# Redesigning a minibinder against chorismate mutase

The target is chorismate mutase from Vibrionaceae.

Target sequence: MNDAVVVRELKPYRDKLDEINEQIVALLASRMDICRTIANVKSRENIPMMQKDRVEFTLNKMKSLSVDYQLNPSYIGDIFERIIHETCEEELVIIKALSEEKEK

Starting binder: NSPLSPEEEEILRRAVRAIAELQEKLRSGASSKEINRLVDEISRLLREGWASGNSNLVTRIMAEMGAQ

A model of the two together, with the target as the first chain:
């Protein structure tokens, strides 16, 4: 199989994957912005920053949804664990910033 | 979910304790130095949980935080 055939036959699908990958990144950014907004609402309304059971709810729901889309639930679970881990780190960053702001 | 080893149980116990303490310090208006110390400890424990490769440990730590 020559390189010209590979490029011609694969390029439209590779271009589509690139587009989808960009959309995934944009959605992850939007999701994080919403999580930041939630943290600020909690601070403004004096709602505890640490609220149990929300993570489990999200993970279980996304695994269930994966079945509807014929994806491996373990695969989707691993992805959302990493996404939520990043959210947890961002919440800690926000807690530090708010704590330091109070001391100004 | 795989069961936790004794080392993983220790990580979980430390994380639960640190998260509960952070929540109480936030309620009481503790100094930023105390808050930052707890934040840094919880961040380390999250990274230890992730590095363990045990999904059960990581998920239980994150569930205590409830960031969402």
């Amino acid at each position: 199989m020559n390189d010209a055939v590979v490029v011609r036959e694969l390029k439209p699908y590779r271009d589509k994957l690139d587009e989808i990958n960009e959309q995934i990144v944009a959605l992850l950014a939007s999701r994080m912005d919403i999580c930041r907004t939630i943290a600020n609402v909690k601070s403004r309304e004096n709602i505890p920053m640490m609220q149990k059971d929300r993570v489990e709810f999200t993970l279980n729901k996304m695994k269930s949804l994966s079945v509807d889309y014929q994806l491996n639930p373990s695969y989707i679970g691993d992805i959302f664990e990493r996404i939520i881990h990043e959210t947890c780190e961002e919440e800690l960053v926000i807690i530090k910033a708010l704590s330091e702001e109070k001391e100004k | 979910n795989s069961p936790l080893s004794p080392e993983e149980e220790e990580i979980l116990r430390r994380a639960v304790r640190a998260i509960a303490e952070l929540q109480e310090k936030l309620r009481s208006g503790a100094s930023s130095k105390e808050i930052n110390r707890l934040v840094d400890e919880i961040s380390r424990l999250l990274r230890e949980g992730w590095a363990s490769g045990n999904s059960n440990l990581v998920t239980r730590i994150m569930a205590e935080m409830g960031a969402q």

All structures and binding changes here were predicted by a computational model, not measured.

## Glutamine in place of Leu26, phenylalanine in place of Val39

For the binder carrying these replacements, predicted association was strongly disfavored relative to the starting design, which remained the running best. Leu26 had packed on target Ile95, and Val39 on target Leu92 and Lys96. The variant could not be placed confidently. Glutamine's polarity or phenylalanine's bulk may have disrupted this largely nonpolar packing.

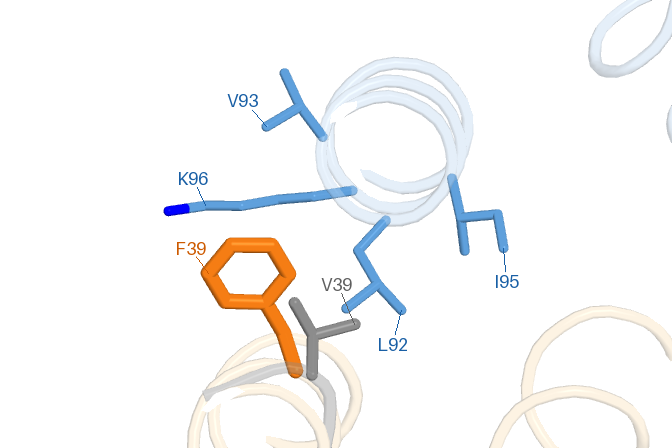
Phenylalanine in place of Val39 near target Leu92, Ile95 and Lys96, with the old side chain gray, the new one orange and target residues blue. Only one of the repeated predictions is pictured each time, with dashes for its possible hydrogen bonds; some don't hold up in repeat predictions, and the text doesn't count them.

## Asparagine in place of Ser31, tyrosine in place of Ile42, leucine in place of Gly66, lysine in place of Ala67

This variant was predicted to be strongly affinity-reducing. Ile42 had rested on target Leu92, and Ala67 on target Thr87, Cys88 and Glu91; Ser31 and Gly66 only grazed the target. No reliable complex emerged, so crowding by the larger side chains is only a guess.

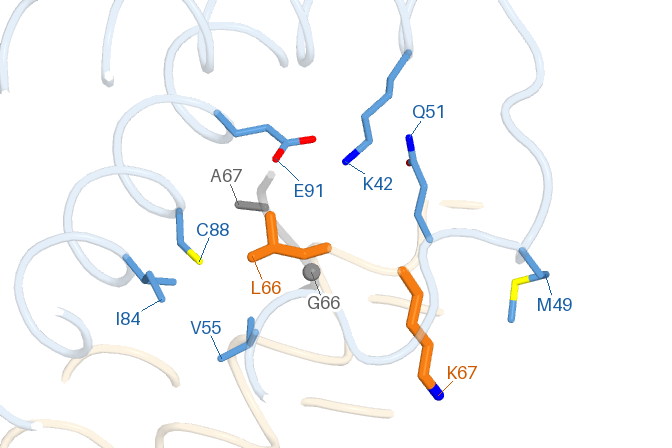
Leucine in place of Gly66 and lysine in place of Ala67, with target Lys42, Cys88 and Glu91.

## Histidine in place of Leu46, isoleucine in place of Thr59

In the computational screen, this pair was predicted to strengthen binding, and it became the running best. In the binder's second helix, His46 kept leucine's contact with target His85 and added a hydrogen bond to target Glu89. In the third, Ile59 gave up threonine's hydrogen bond to target Glu81 and packed on target Leu59 and Glu81. Either the new polar bond or the added nonpolar contact could have helped.

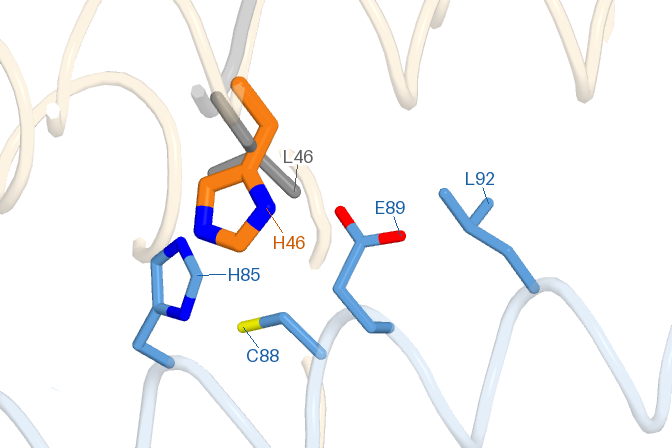
Histidine in place of Leu46, with target His85 and Glu89.

## Methionine in place of His46, lysine in place of Met62, valine in place of Glu64, glutamate in place of Ala67

This variant was expected to bind far more loosely than the running best, and its position on the target was uncertain. Met62 had lain against target Val55, Ile84, His85 and Cys88, a mostly nonpolar patch where a charge could be costly. The replacements also removed the side chains behind His46's hydrogen bond and Glu64's salt bridge to target Lys52.

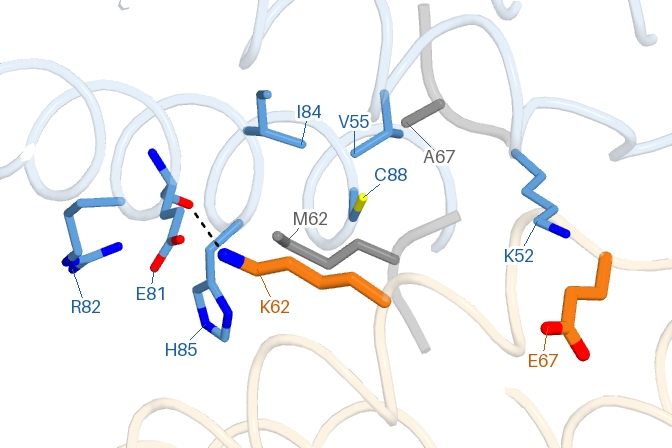
Lysine in place of Met62 and glutamate in place of Ala67, with target Val55, Ile84 and Cys88.

## Histidine in place of Ser31, valine in place of Met62, aspartate in place of Glu64

Predicted association was heavily disfavored here, with no dependable binding arrangement. Ser31 had hardly touched the target. Valine is nonpolar but may be too short to cover Met62's patch, while aspartate keeps Glu64's charge with less reach toward target Lys52.

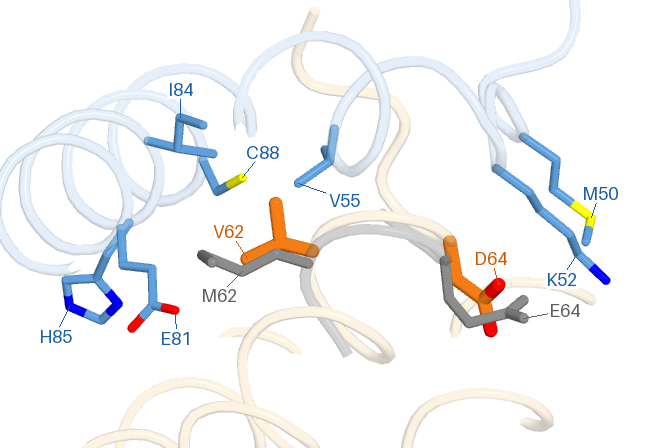
Valine in place of Met62 and aspartate in place of Glu64, with target Lys52, Val55 and Ile84.

## Methionine in place of His46, glutamate in place of Met62, proline in place of Gly66

These replacements were computed to reduce affinity sharply, and no trustworthy complex formed. Glutamate would bring a negative charge near target Glu81, and methionine could not reproduce His46's hydrogen bond. Proline might also distort the loop where Gly66's backbone had hydrogen-bonded to target Lys42.

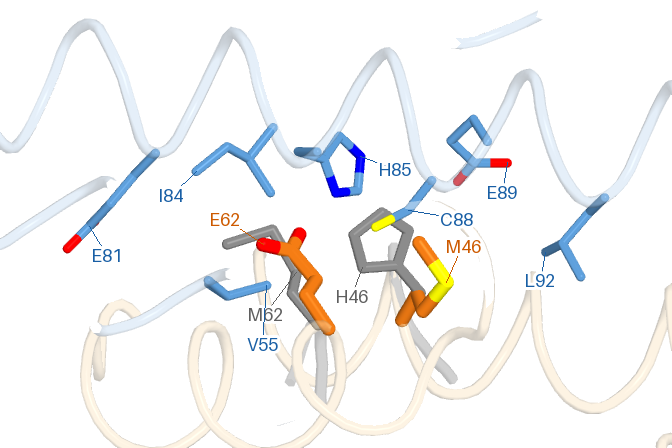
Glutamate in place of Met62 and methionine in place of His46, with target Glu81, His85 and Glu89.

## Glutamine in place of Ile35, leucine in place of His46, tryptophan in place of Ala63

The screen predicted much weaker binding for this combination. Gln35 still packed on target Ser99, and Trp63 reached target Lys52, which alanine had only brushed. Leu46 stayed against target His85 and Glu89 without the hydrogen bond. Binder Gln23 also shifted from target Met49 to Met50. These modest differences do not clearly explain so large a drop.

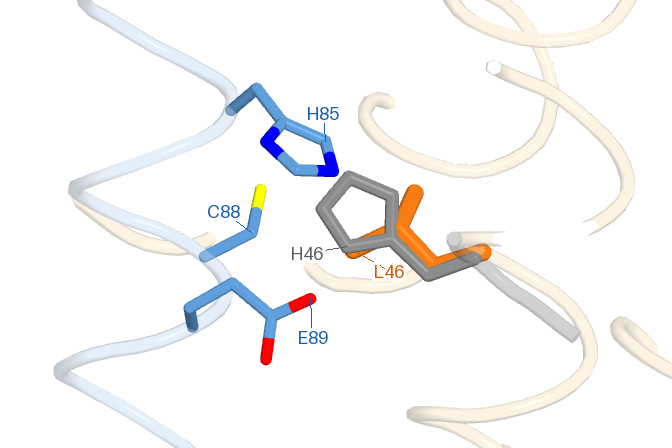
Leucine in place of His46, with target His85, Cys88 and Glu89.

## Leucine in place of His46, glutamine in place of Trp50, tyrosine in place of Met62

This variant was predicted to bind more tightly and became the running best. Tyr62 covered methionine's patch, also touched target Glu81, and hydrogen-bonded to target His85. A ring with a hydroxyl plausibly suits this nonpolar surface with polar edges, although its effect was not isolated.

Leu46 now packed on target Cys88, so the His46 hydrogen bond was evidently dispensable in this setting. Gln50 kept tryptophan's contact with target His85 but lost those with target Glu81 and Arg82.

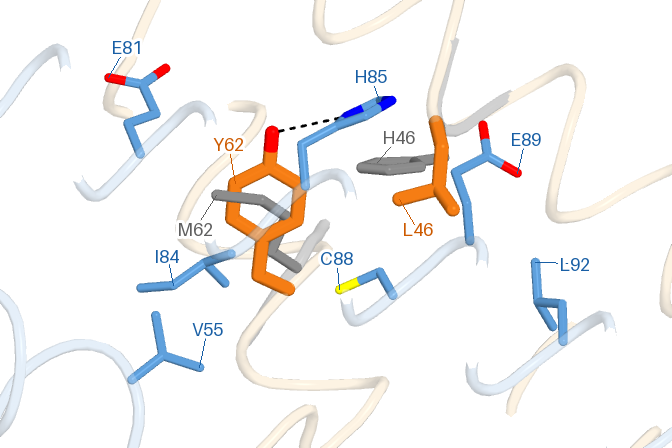
Tyrosine in place of Met62 and leucine in place of His46, with target Glu81, His85 and Cys88.

## Glutamate in place of Arg47, leucine in place of Ala63

With this pair, modelled association was strongly disfavored relative to the running best. Arg47 had formed a salt bridge with target Glu89, whereas Glu47 put a like charge beside it. That repulsion is a likely contributor. Leu63 packed on target Val55 and Glu56, more than alanine had managed, but added contact need not mean a better fit.

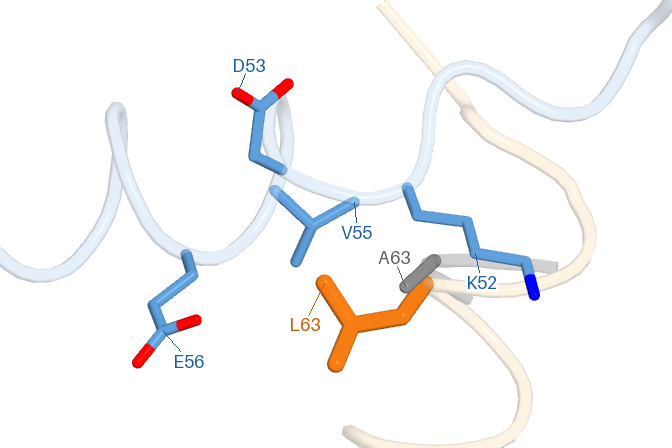
Leucine in place of Ala63, with target Val55 and Glu56.

## Aspartate in place of Gln23, threonine in place of Ile59, methionine in place of Tyr62, glutamine in place of Ala67

This variant was strongly affinity-reducing in the prediction. Met62 retained tyrosine's packing but not its hydrogen bond to target His85. Asp23, Thr59 and Gln67 made only glancing contacts where their predecessors had packed on target Met49, Leu59 and Cys88, respectively. The losses may have accumulated.

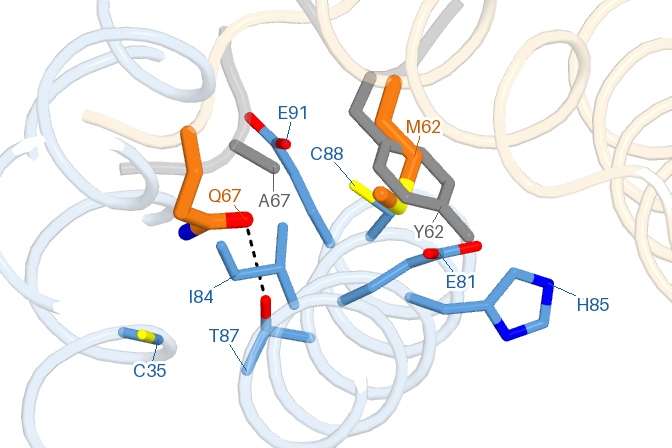
Methionine in place of Tyr62 and glutamine in place of Ala67, with target His85, Thr87 and Cys88.

## Tryptophan in place of Val39, lysine in place of Tyr62, tyrosine in place of Met65, threonine in place of Ala67

These replacements were predicted to weaken binding greatly, leaving no credible docked structure. Like the earlier phenylalanine, tryptophan may be too large beside target Leu92 and Lys96, and lysine again put a charge at position 62. Met65's packing on target Met49, Cys88 and Leu92, and Ala67's on Cys88, were also at stake.

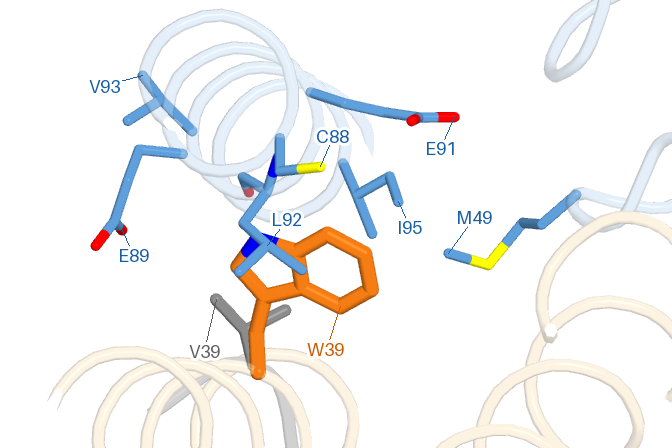
Tryptophan in place of Val39, laid onto the earlier design's pose, with target Leu92 and Ile95.

## Alanine in place of Ser32, tyrosine in place of Glu64, tyrosine in place of Gly66

This variant was expected to bind more loosely. Ala32 kept its packing and backbone hydrogen bond to target Glu103 but lost serine's side-chain bond to that residue. Tyr64 packed on target Met50, and Tyr66 on target Ile38, Lys42, Met49 and Gln51, adding a backbone hydrogen bond with Met49. These gains apparently did not offset the costs, which may have included binder Leu46 leaving target Cys88.

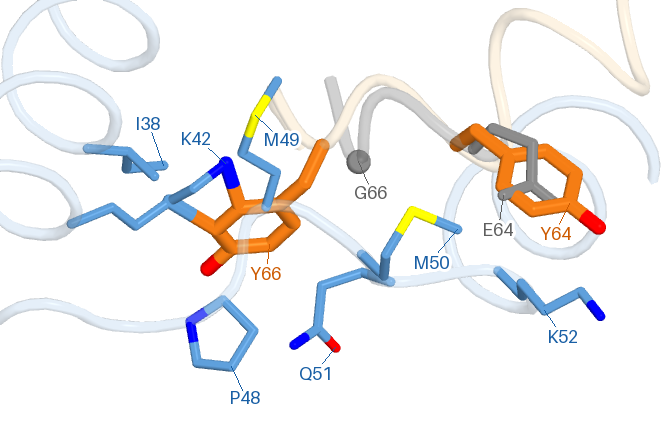
Tyrosines in place of Gly66 and Glu64, with target Ile38, Lys42, Met49 and Met50.

## Serine in place of Ile35, asparagine in place of Arg47

Predicted association was disfavored relative to the running best. Ser35 scarcely reached target Ser99, where isoleucine had packed, and Asn47 lost the salt bridge to target Glu89. Removing that positive charge may cost something even without introducing repulsion, though both variants testing it carried another replacement.

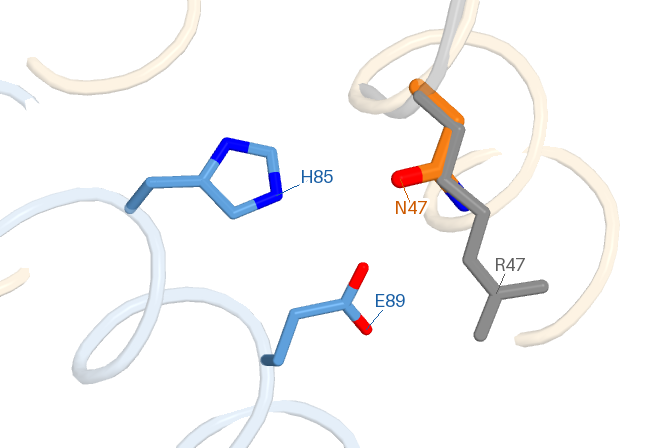
Asparagine in place of Arg47, with target His85 and Glu89.

## Proline in place of Ser31, alanine in place of Val39

This pair was computed to enhance affinity and became the running best. Ala39 still packed on target Leu92 and Lys96, suggesting that a methyl group suffices there. Pro31 only skimmed target Glu103 but might stiffen the loop before the binder's second helix. Binder Ala67 regained contact with target Thr87. The contacts changed too little to settle the cause.

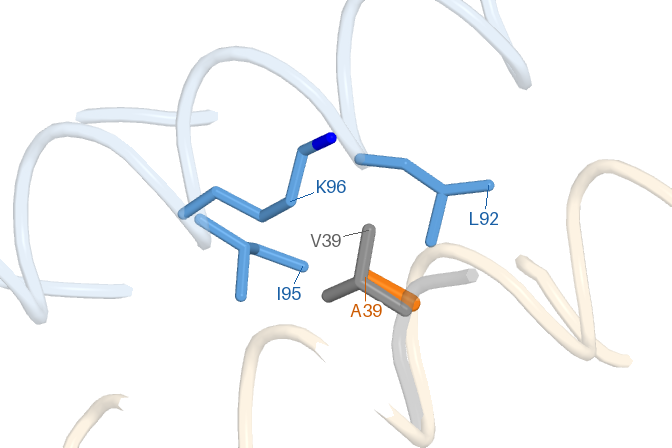
Alanine in place of Val39, with target Leu92, Ile95 and Lys96.

## Glutamate in place of Arg14, valine in place of Ala39, histidine in place of Leu46, arginine in place of Tyr62

The screen predicted a large loss of binding. Arg62 kept a hydrogen bond to target His85 but no longer packed on target Glu81 or Ile84, and binder Ser55 and Val58 also lost hold of Glu81. Meanwhile, His46 hydrogen-bonded to target Glu89, Val39 added target Ile95, and position 14 stayed clear of the target. A hydrogen bond alone seems insufficient at position 62.

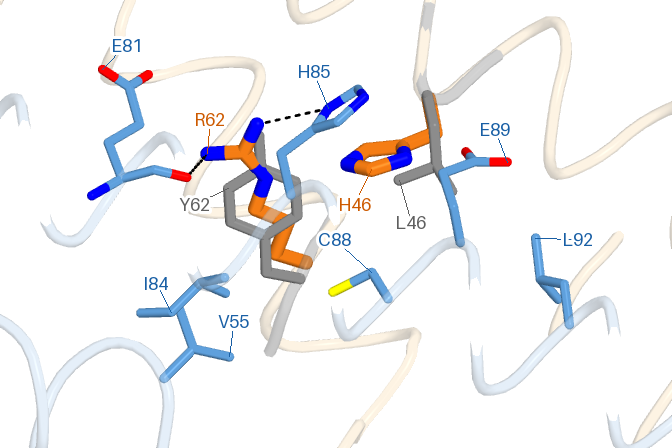
Arginine in place of Tyr62 and histidine in place of Leu46, with target Ile84, His85 and Glu89.

## Glutamate in place of Arg14, isoleucine in place of Leu22, threonine in place of Val58, glutamine in place of Arg60

This variant was predicted to bind more tightly and became the running best. Thr58, similar to valine in shape, turned packing on target Glu81 into a hydrogen bond, a plausible benefit beside a carboxylate. In the first helix, Ile22 packed on target Met50, where leucine had touched Met49 and Ile95. Binder Ala63 gained a backbone hydrogen bond with target Asp53, while Gln68 lost its bond to target Thr58. Positions 14 and 60 made no lasting contact before or after.

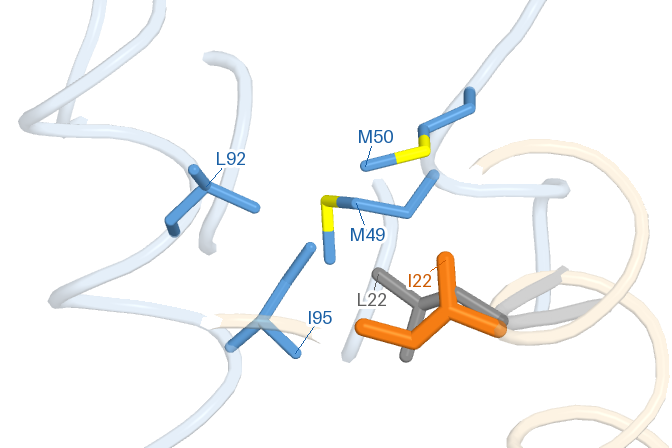
Isoleucine in place of Leu22, with target Met49, Met50 and Ile95.

## Asparagine in place of Ala30, serine in place of Leu46

For this binder, modelled association was strongly disfavored. Leu46 had packed on target Cys88 and Glu89, whereas Ser46 barely reached the surface. Asn30 lost only a faint contact with target Glu103, so the missing bulk at position 46 is the likelier cause.

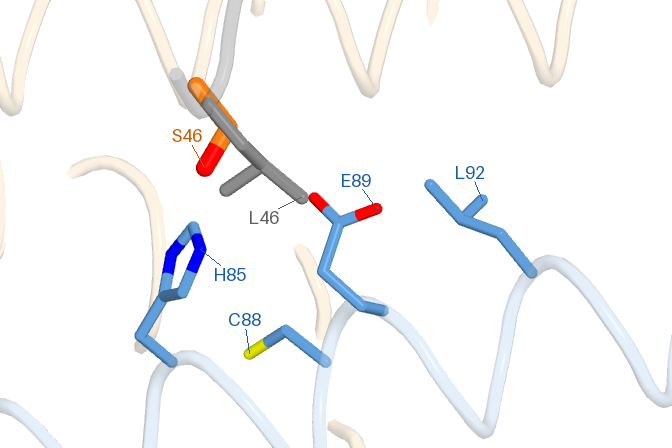
Serine in place of Leu46, with target His85, Cys88 and Glu89.

## Valine in place of Ile42, leucine in place of Gly66

This variant was predicted to be strongly affinity-reducing. Val42 still packed on target Leu92. Leu66 lost glycine's backbone hydrogen bond to target Lys42 and took over binder Ala67's site on target Thr87, Cys88 and Glu91, while Ala67 moved to target Gln51. The tail's original arrangement may depend on glycine's small size or flexibility.

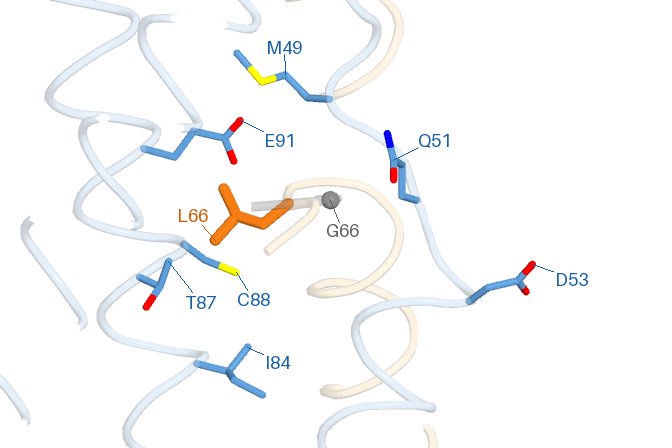
Leucine in place of Gly66, with target Thr87, Cys88 and Glu91.

## Tryptophan in place of Asp40, tyrosine in place of Ser43, valine in place of Gly66

These replacements were predicted to weaken binding severely, and the complex could not be modelled with confidence. Asp40 had formed a salt bridge with target Lys96, and Ser43 a hydrogen bond with target Glu89. Large rings may have disrupted both, and valine may have hindered the tail.

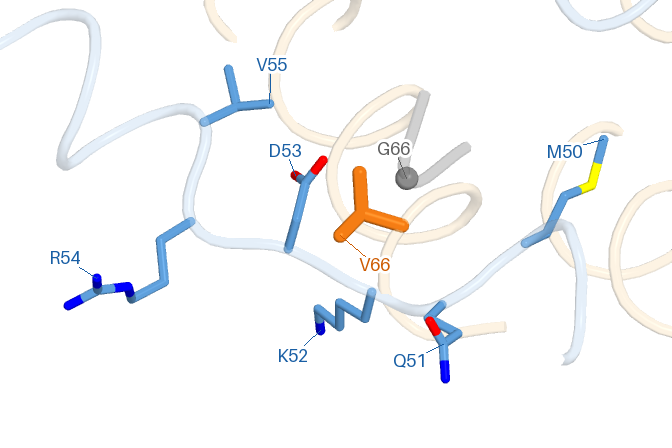
Valine in place of Gly66, laid onto the earlier design's pose, with target Gln51, Lys52 and Asp53.

## The final design

The best design overall was the variant that introduced Glu14, Ile22, Thr58 and Gln60. It carried forward Pro31, Ala39, Gln50, Ile59 and Tyr62, with position 46 back at leucine. Its interface was modelled confidently, and its predicted binding was far better than the starting design's.

Final binder: NSPLSPEEEEILREAVRAIAEIQEKLRSGAPSKEINRLADEISRLLREGQASGNSNLTIQIYAEMGAQ

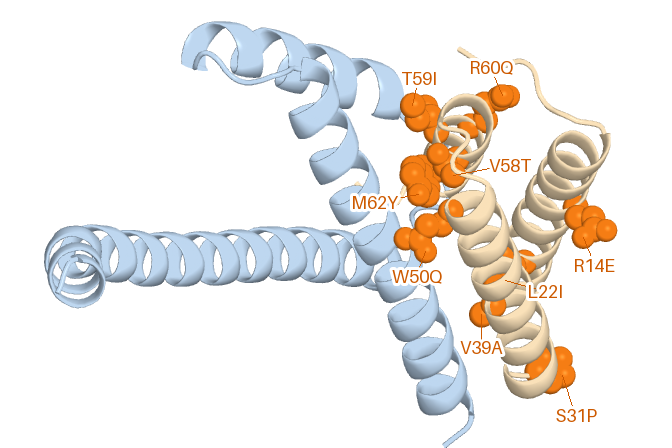
The final complex, with the target pale blue, the binder pale orange and side chains that differ from the start as orange spheres.

## What this target wants from a binder

Since replacements always came in groups, these preferences are inferences. The predictions favor tyrosine at binder position 62, covering target Val55, Ile84 and Cys88 while hydrogen-bonding to target His85. They favor substantial side chains nearby: leucine at 46, where histidine also served in one setting, isoleucine at 42 and 59, and methionine at 65. Binder Ile19, Ile22, Leu26 and Ile35 extend the packing to target Met50, Ile95 and Ser99.

Around that packing, the predictions favor partners for the target's charges: Ser55 and Thr58 for Glu81, Ser43 and a positive residue at 47 for Glu89, Asp40 for Lys96, Glu64 for Lys52, and Ser32 for Glu103.

They also favor small residues, with alanine at 39, 63 and 67 and glycine at 66. They disfavor aromatic bulk at 39, a charged or short side chain at 62, serine at 46, a negative charge at 47, and every replacement tried for Gly66.